The site on this Cupin 2 conserved barrel domain-containing protein poses an awkward chemical problem. Much of it is loop, rich in glycine and polar residues, so an antibody Fv has to satisfy exposed backbone and scattered charges while finding a few nonpolar surfaces to lean on. All structures and binding effects here are inferred by computation, not observed.

Target: MKVTRLFEDGNGQSHFEDVDIPLSDTEDIGRLSSVLQATGVIFRKTEGDYDFDWHPAPSRRLIVMLDGSVEITAGDGETRIFNTGDIVLAEDTQGRGHRSRAVDGKPRKSLFILLD

Starting Fv: VH: EVQLQESGPSLVKPSQTLSLTCSVTGDVIKIKAPSWIRKFPGNKLEYMGYINGAGDTAYHPSLKSRISITRDTSKNQHYLQLSSVTTEDTATYYCANLQLEYWGEGTLVTVSA VL: DIVLTQSPATLSVTPGDSVSLSCRASQSVADEFHWYQQKSHESPRLLIKYIILLASGIPSRFSGSGSGTDFTLSINSVETEDFGMYFCQQQNPKRTTFGGGTKLEIK

Numbering is sequential along each chain. Antibody residues carry HC or LC, and unprefixed residues are the target's. At the outset, HC CDR-H1 and CDR-H2 gather around Q94, HC Q99 hydrogen-bonds to the T93 backbone, and the light chain touches G40, I42, F52, P58, R61, L114 and D116. Each step is compared with the best design so far, the reference.

Between the reference and HC I29M + HC D56Y + LC Y50K + LC L53F, the better predicted binder by far is the reference. The variant has no reliable pose, so its contacts are unknown. In CDR-L2, LC Y50 hydrogen-bonds to R61 and packs against L114; lysine would remove the ring and bring like charges together, a plausible liability.

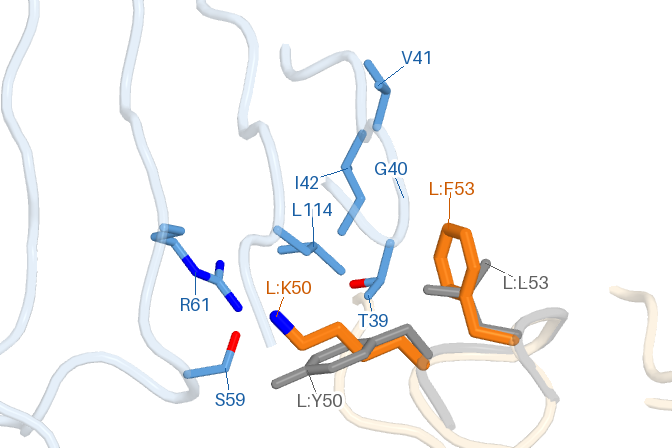
LC Y50K + LC L53F near R61, L114 and G40, overlaid on the earlier pose, with old side chains gray, new ones orange and target residues blue. Only one of the repeated predictions is pictured each time, with dashes for its possible hydrogen bonds; the discussion ignores those that don't recur across predictions.

With HC N52Y + HC Q99K + LC D31E + LC L53F, the reference is expected to remain much the better binder. No dependable pose emerges. Lysine may be unable to reproduce the bond from HC Q99 in CDR-H3 to the T93 backbone, and tyrosine may crowd G95, where HC N52 rests.

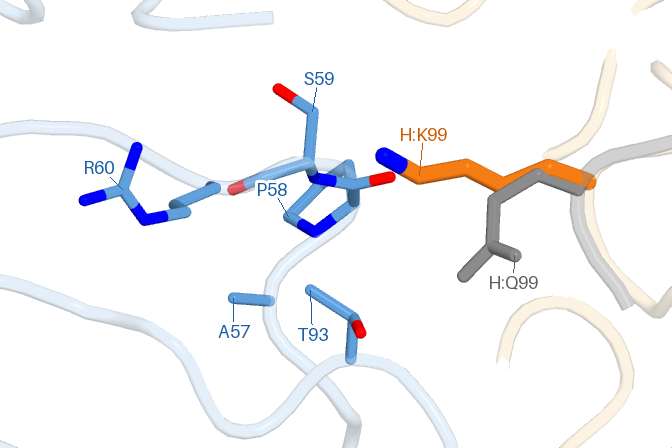
HC Q99K near T93 and S59, overlaid on the earlier pose.

HC I31V + HC G53A + LC L53I boosts predicted affinity and becomes the reference. HC A53 keeps the glycine's backbone-to-backbone hydrogen bond with Q94 and now packs against that residue, suggesting that a methyl group fills a small gap. HC V31 grazes Q94 as before, LC I53 sits more loosely by G40, and LC K49 loses its bond to the D116 backbone. The alanine is an attractive explanation, but it is not tested alone.

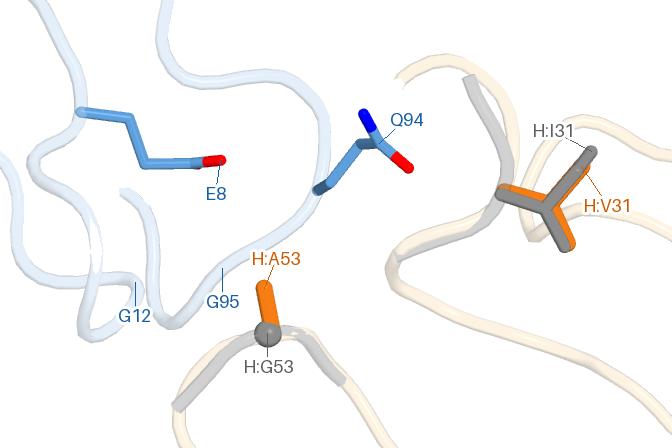
HC G53A + HC I31V beside Q94 and G95.

Of the reference and HC D56N + HC L98R, the reference is the far better binder in the model. The variant cannot be placed with confidence. HC D56 in CDR-H2 lies just within reach of R96, and asparagine forfeits that charge pairing. HC L98 in CDR-H3 brushes P56, T93 and Q94, where a long cation has no obvious partner.

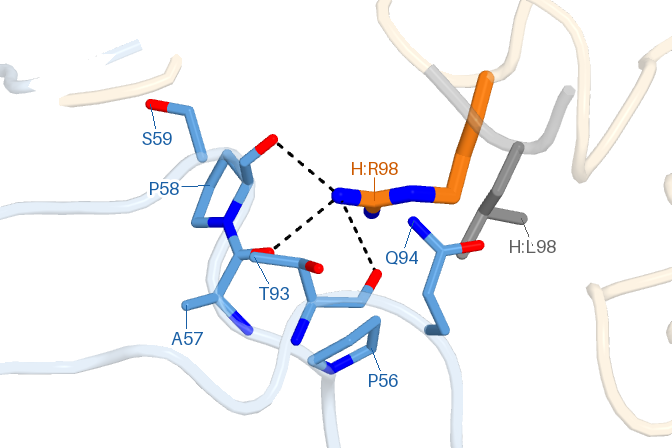
HC L98R near P56, T93 and Q94.

If HC I29T + HC D56I + HC L98F + LC I53V goes ahead, the reference is predicted to stay far in front. Again the pose is uncertain. HC I29 binds Q94 through backbone, which threonine could preserve, so I would look first at the acid lost near R96 or the bulkier ring near P56.

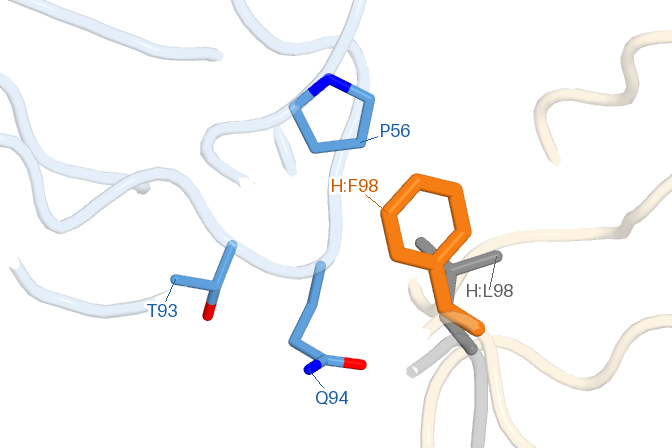
HC L98F near P56, T93 and Q94.

HC I29V + HC A53V + HC A54N + LC Y50I severely compromises predicted affinity and leaves no convincing pose. Isoleucine lacks the hydroxyl that lets LC Y50 bond to R61. In CDR-H2, branched valine may be too wide against Q94, and asparagine puts a polar group where HC A54 meets G12 and R96.

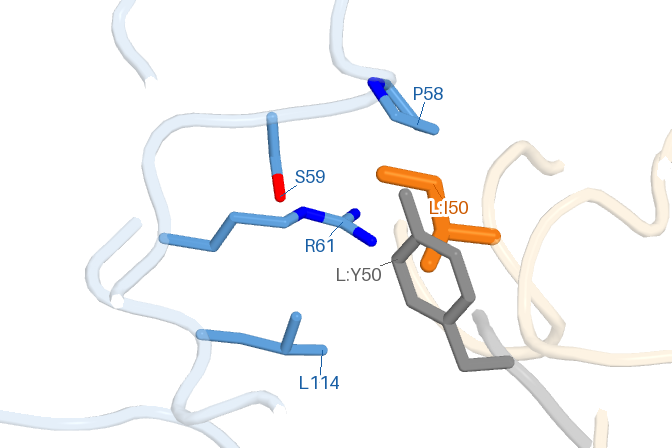
LC Y50I among P58, S59, R61 and L114.

Comparing HC I29W + HC K30N + LC E32P with the reference, the calculation strongly prefers the reference. The variant finds no settled orientation. Proline could reshape CDR-L1 where LC E32 lies against P58, while tryptophan might displace the CDR-H1 backbone that binds Q94.

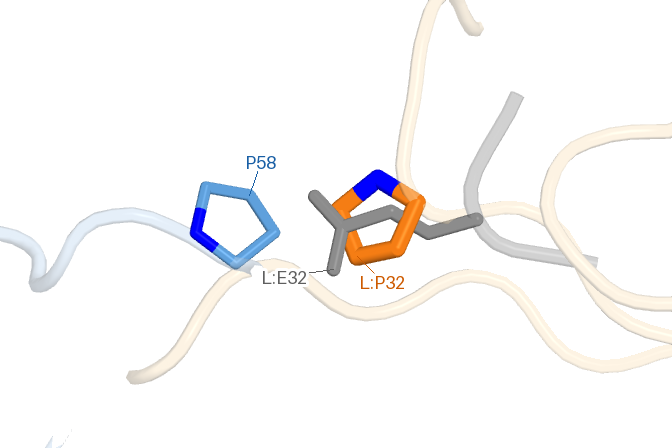
LC E32P beside P58.

Given HC A53P + LC D31A, the reference should remain the better predicted binder by a wide margin. There is no trustworthy pose, but proline has no amide hydrogen and restricts the backbone just where HC A53 bonds to Q94. Shortening LC D31 may also cost its contact with I42.

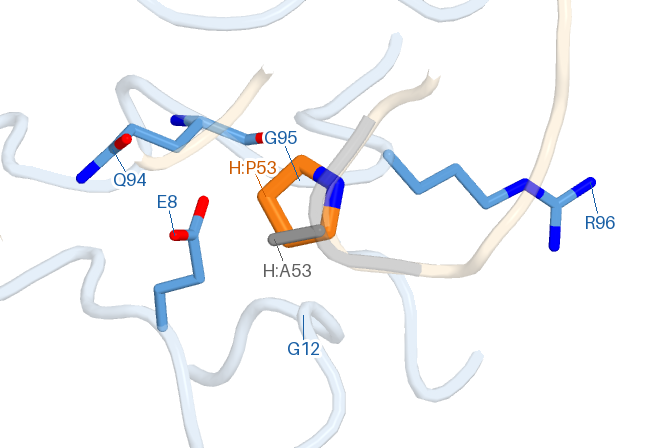
HC A53P beside Q94 and G95, overlaid on the earlier pose.

HC K32G + HC N52D + HC A54L + LC I53V sharply lowers modelled affinity, and the pose becomes unreliable. Glycine removes the side chain of HC K32, which lies against Q94. In this reference HC N52 hydrogen-bonds to the G95 backbone, and aspartate cannot replace its side chain as a donor. Leucine may also be too large beside G12.

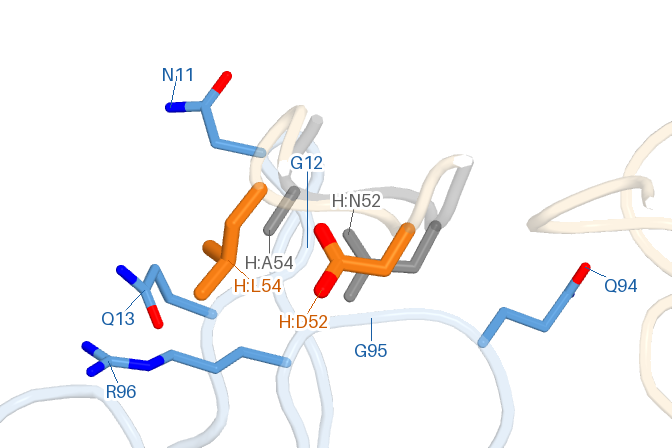
HC A54L + HC N52D near G12, G95 and R96, overlaid on the earlier pose.

Between HC D56E + HC L98I and the reference, the much stronger predicted binder is the reference. Here there is a pose to read: the longer HC E56 reaches R96, packing against it and forming a salt bridge. However, HC I98 loses the leucine's light touch on Q94, and HC A54 comes off R96. These small losses hardly explain so large a drop, but evidently a new salt bridge does not guarantee a better design.

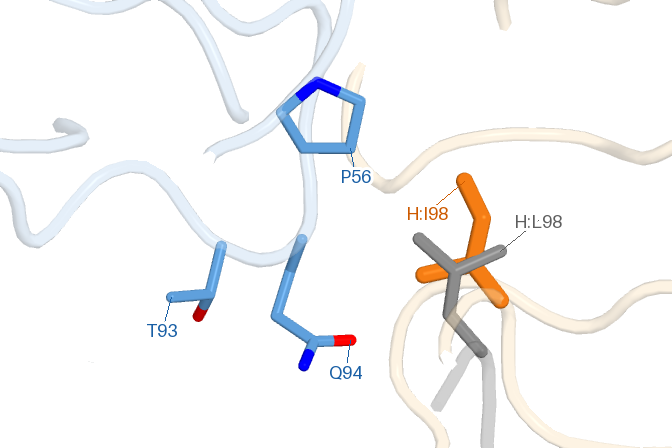
HC L98I near P56, T93 and Q94.

With HC A53S + HC L98V + LC D31Y + LC K49N, the reference is expected to bind far better. No pose is well supported. Serine makes the methyl against Q94 polar, valine shortens the reach of HC L98, and tyrosine adds bulk at I42. The framework residue LC K49 only skims D116, so its contacts say little.

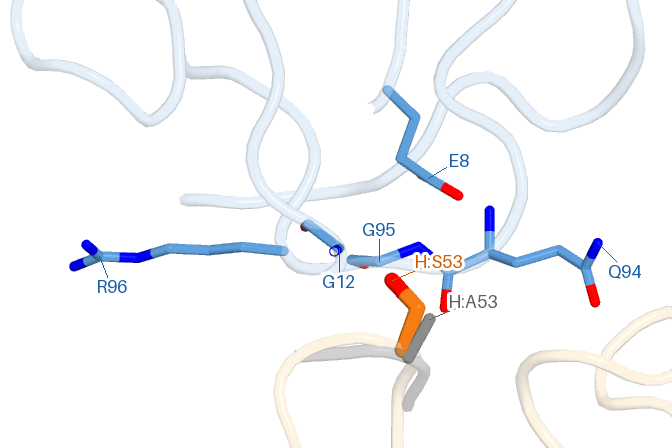
HC A53S beside Q94 and G95, overlaid on the earlier pose.

HC L98Y + LC I53K greatly weakens predicted binding, again without a secure pose. LC I53 lightly touches T39, G40 and L114, a largely uncharged patch that may not suit lysine. Both larger and branched replacements of HC L98 have now appeared in poor variants, hinting that its shape matters more than its sparse contacts suggest.

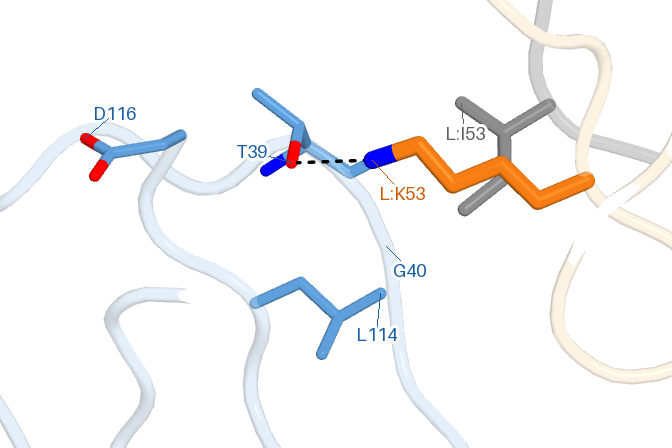
LC I53K near T39, G40, L114 and D116.

Of the reference and LC P93F + LC T96S, the better predicted binder is the variant, which becomes the reference. Neither CDR-L3 position makes steady target contact before or after, and LC Y50 loses its bond to R61. The contacts do not explain the gain; removing proline may let the loop settle differently.

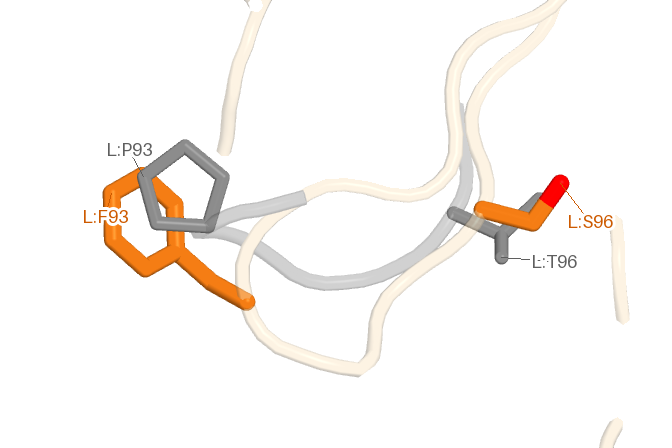
LC P93F + LC T96S, with no target residue close enough to be drawn.

If HC I29D + HC K32R + HC P34V + HC D56E goes ahead, the reference is predicted to be outperformed, so all four changes carry forward. HC R32 keeps the backbone bond to Q94 but trades packing there for a salt bridge with E8, hydrogen bonds to the D9 and G10 backbone, and packing on G10. A guanidinium, with its several donors, suits this acidic turn.

HC D29 retains its own backbone bond to Q94, and HC V34 makes no steady contact. HC E56 again bridges to R96, while HC L98 now packs against Q94. Since HC D56E also appeared in a poor variant, its value may depend on its company, and no single change can claim the gain.

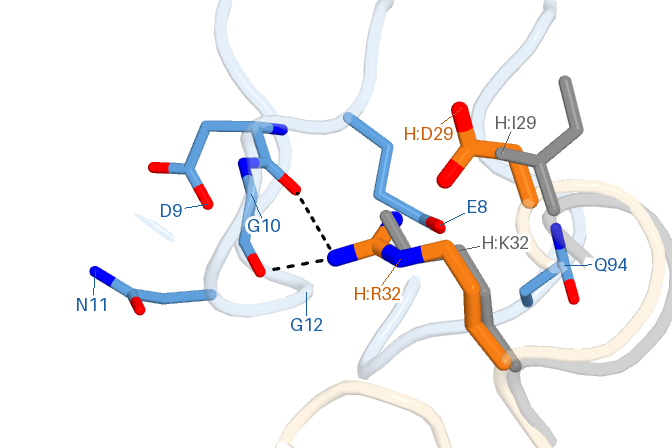
HC K32R + HC I29D near E8, D9, G10 and Q94.

HC D29E + HC A54F + LC Y50W + LC F93M badly compromises predicted affinity, leaving the pose unresolved. In the current reference, LC F93 packs against F52, W54 and H55, an aromatic cluster that methionine may fit less well. LC Y50 now hydrogen-bonds to S59 and packs on S59 and L114. Tryptophan would lose that hydroxyl, and phenylalanine could crowd G12.

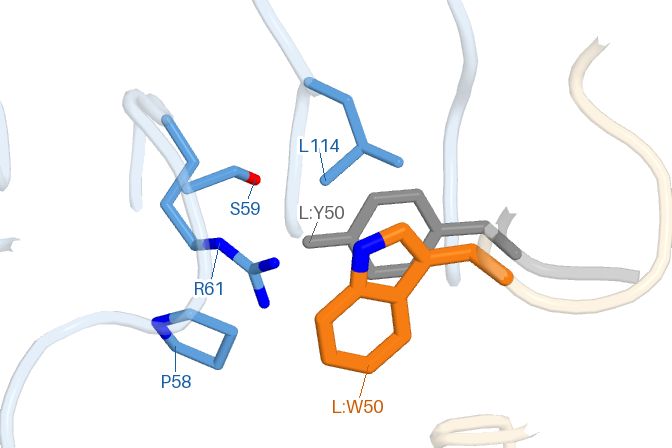
LC Y50W near S59, R61 and L114, overlaid on the earlier pose.

Between the reference and HC A53H + LC E32H + LC I53P + LC F93I, the prediction heavily favors the reference. With no credible pose, several causes remain possible. Histidines may fit poorly against Q94 and P58, proline could distort CDR-L2 where LC I53 now rests on T39, and isoleucine withdraws the ring from the aromatic cluster.

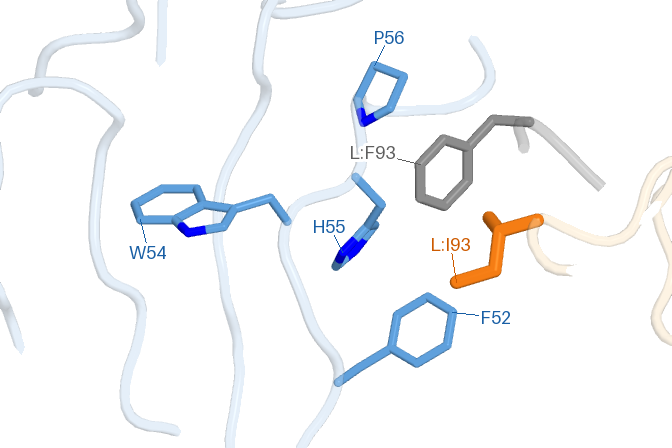
LC F93I by F52, W54 and H55, overlaid on the earlier pose.

With HC R32M + HC A53K + HC E56L, the reference is expected to remain by far the better binder. The variant has no firm pose. Methionine and leucine cannot form the salt bridges to E8 and R96, and lysine puts a long charged chain where a methyl meets Q94.

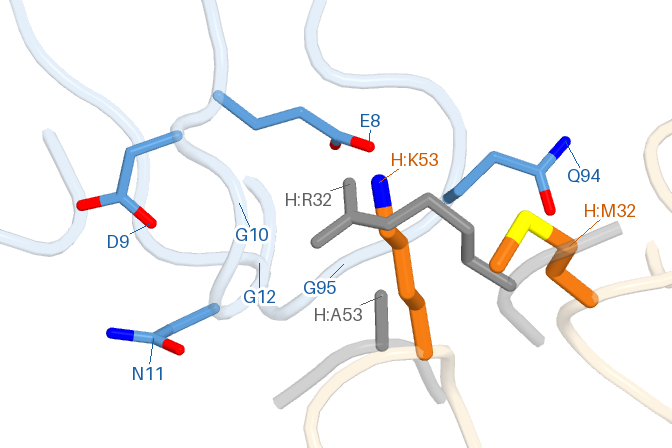
HC A53K + HC R32M near E8, D9, G10 and Q94.

The best design overall therefore carries HC I29D + HC I31V + HC K32R + HC P34V + HC G53A + HC D56E + LC L53I + LC P93F + LC T96S. It is predicted to bind far better than the start, with a confidently modelled interface.

Final Fv: VH: EVQLQESGPSLVKPSQTLSLTCSVTGDVDKVRAVSWIRKFPGNKLEYMGYINAAGETAYHPSLKSRISITRDTSKNQHYLQLSSVTTEDTATYYCANLQLEYWGEGTLVTVSA VL: DIVLTQSPATLSVTPGDSVSLSCRASQSVADEFHWYQQKSHESPRLLIKYIIILASGIPSRFSGSGSGTDFTLSINSVETEDFGMYFCQQQNFKRSTFGGGTKLEIK

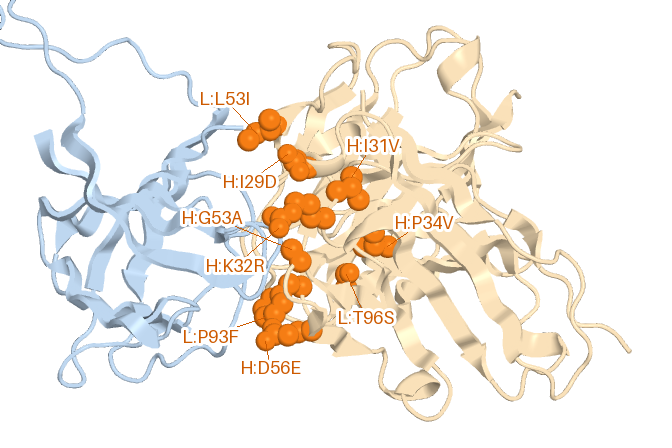
The whole final complex, with the target pale blue, the binder pale orange and side chains that differ from the start as orange spheres.

The predictions favor a binder that grips the T93–R96 loop largely through hydrogen bonds involving backbone. HC D29, HC R32 and HC A53 all bond to Q94 through their main chain, HC A33 and HC L98 pack against it, HC N52 rests on G95, and HC Q99 bonds to T93. Side chains stay small at HC 53 and HC 54. On the flanks, the preferred design pairs charges: arginine at HC 32 for E8 and glutamate at HC 56 for R96. The light chain supplies phenylalanine at LC 93 for F52, W54 and H55, tyrosine at LC 50 for S59 and L114, and an aliphatic residue at LC 53 for T39, with LC D31 and LC E32 covering I42 and P58.

The predictions argue against going beyond alanine at HC 53 or HC 54, replacing HC L98 or LC Y50, stripping the paired charges, or introducing proline into contact loops. Because every change was tested alongside others, these are recurring patterns, not isolated effects of single residues.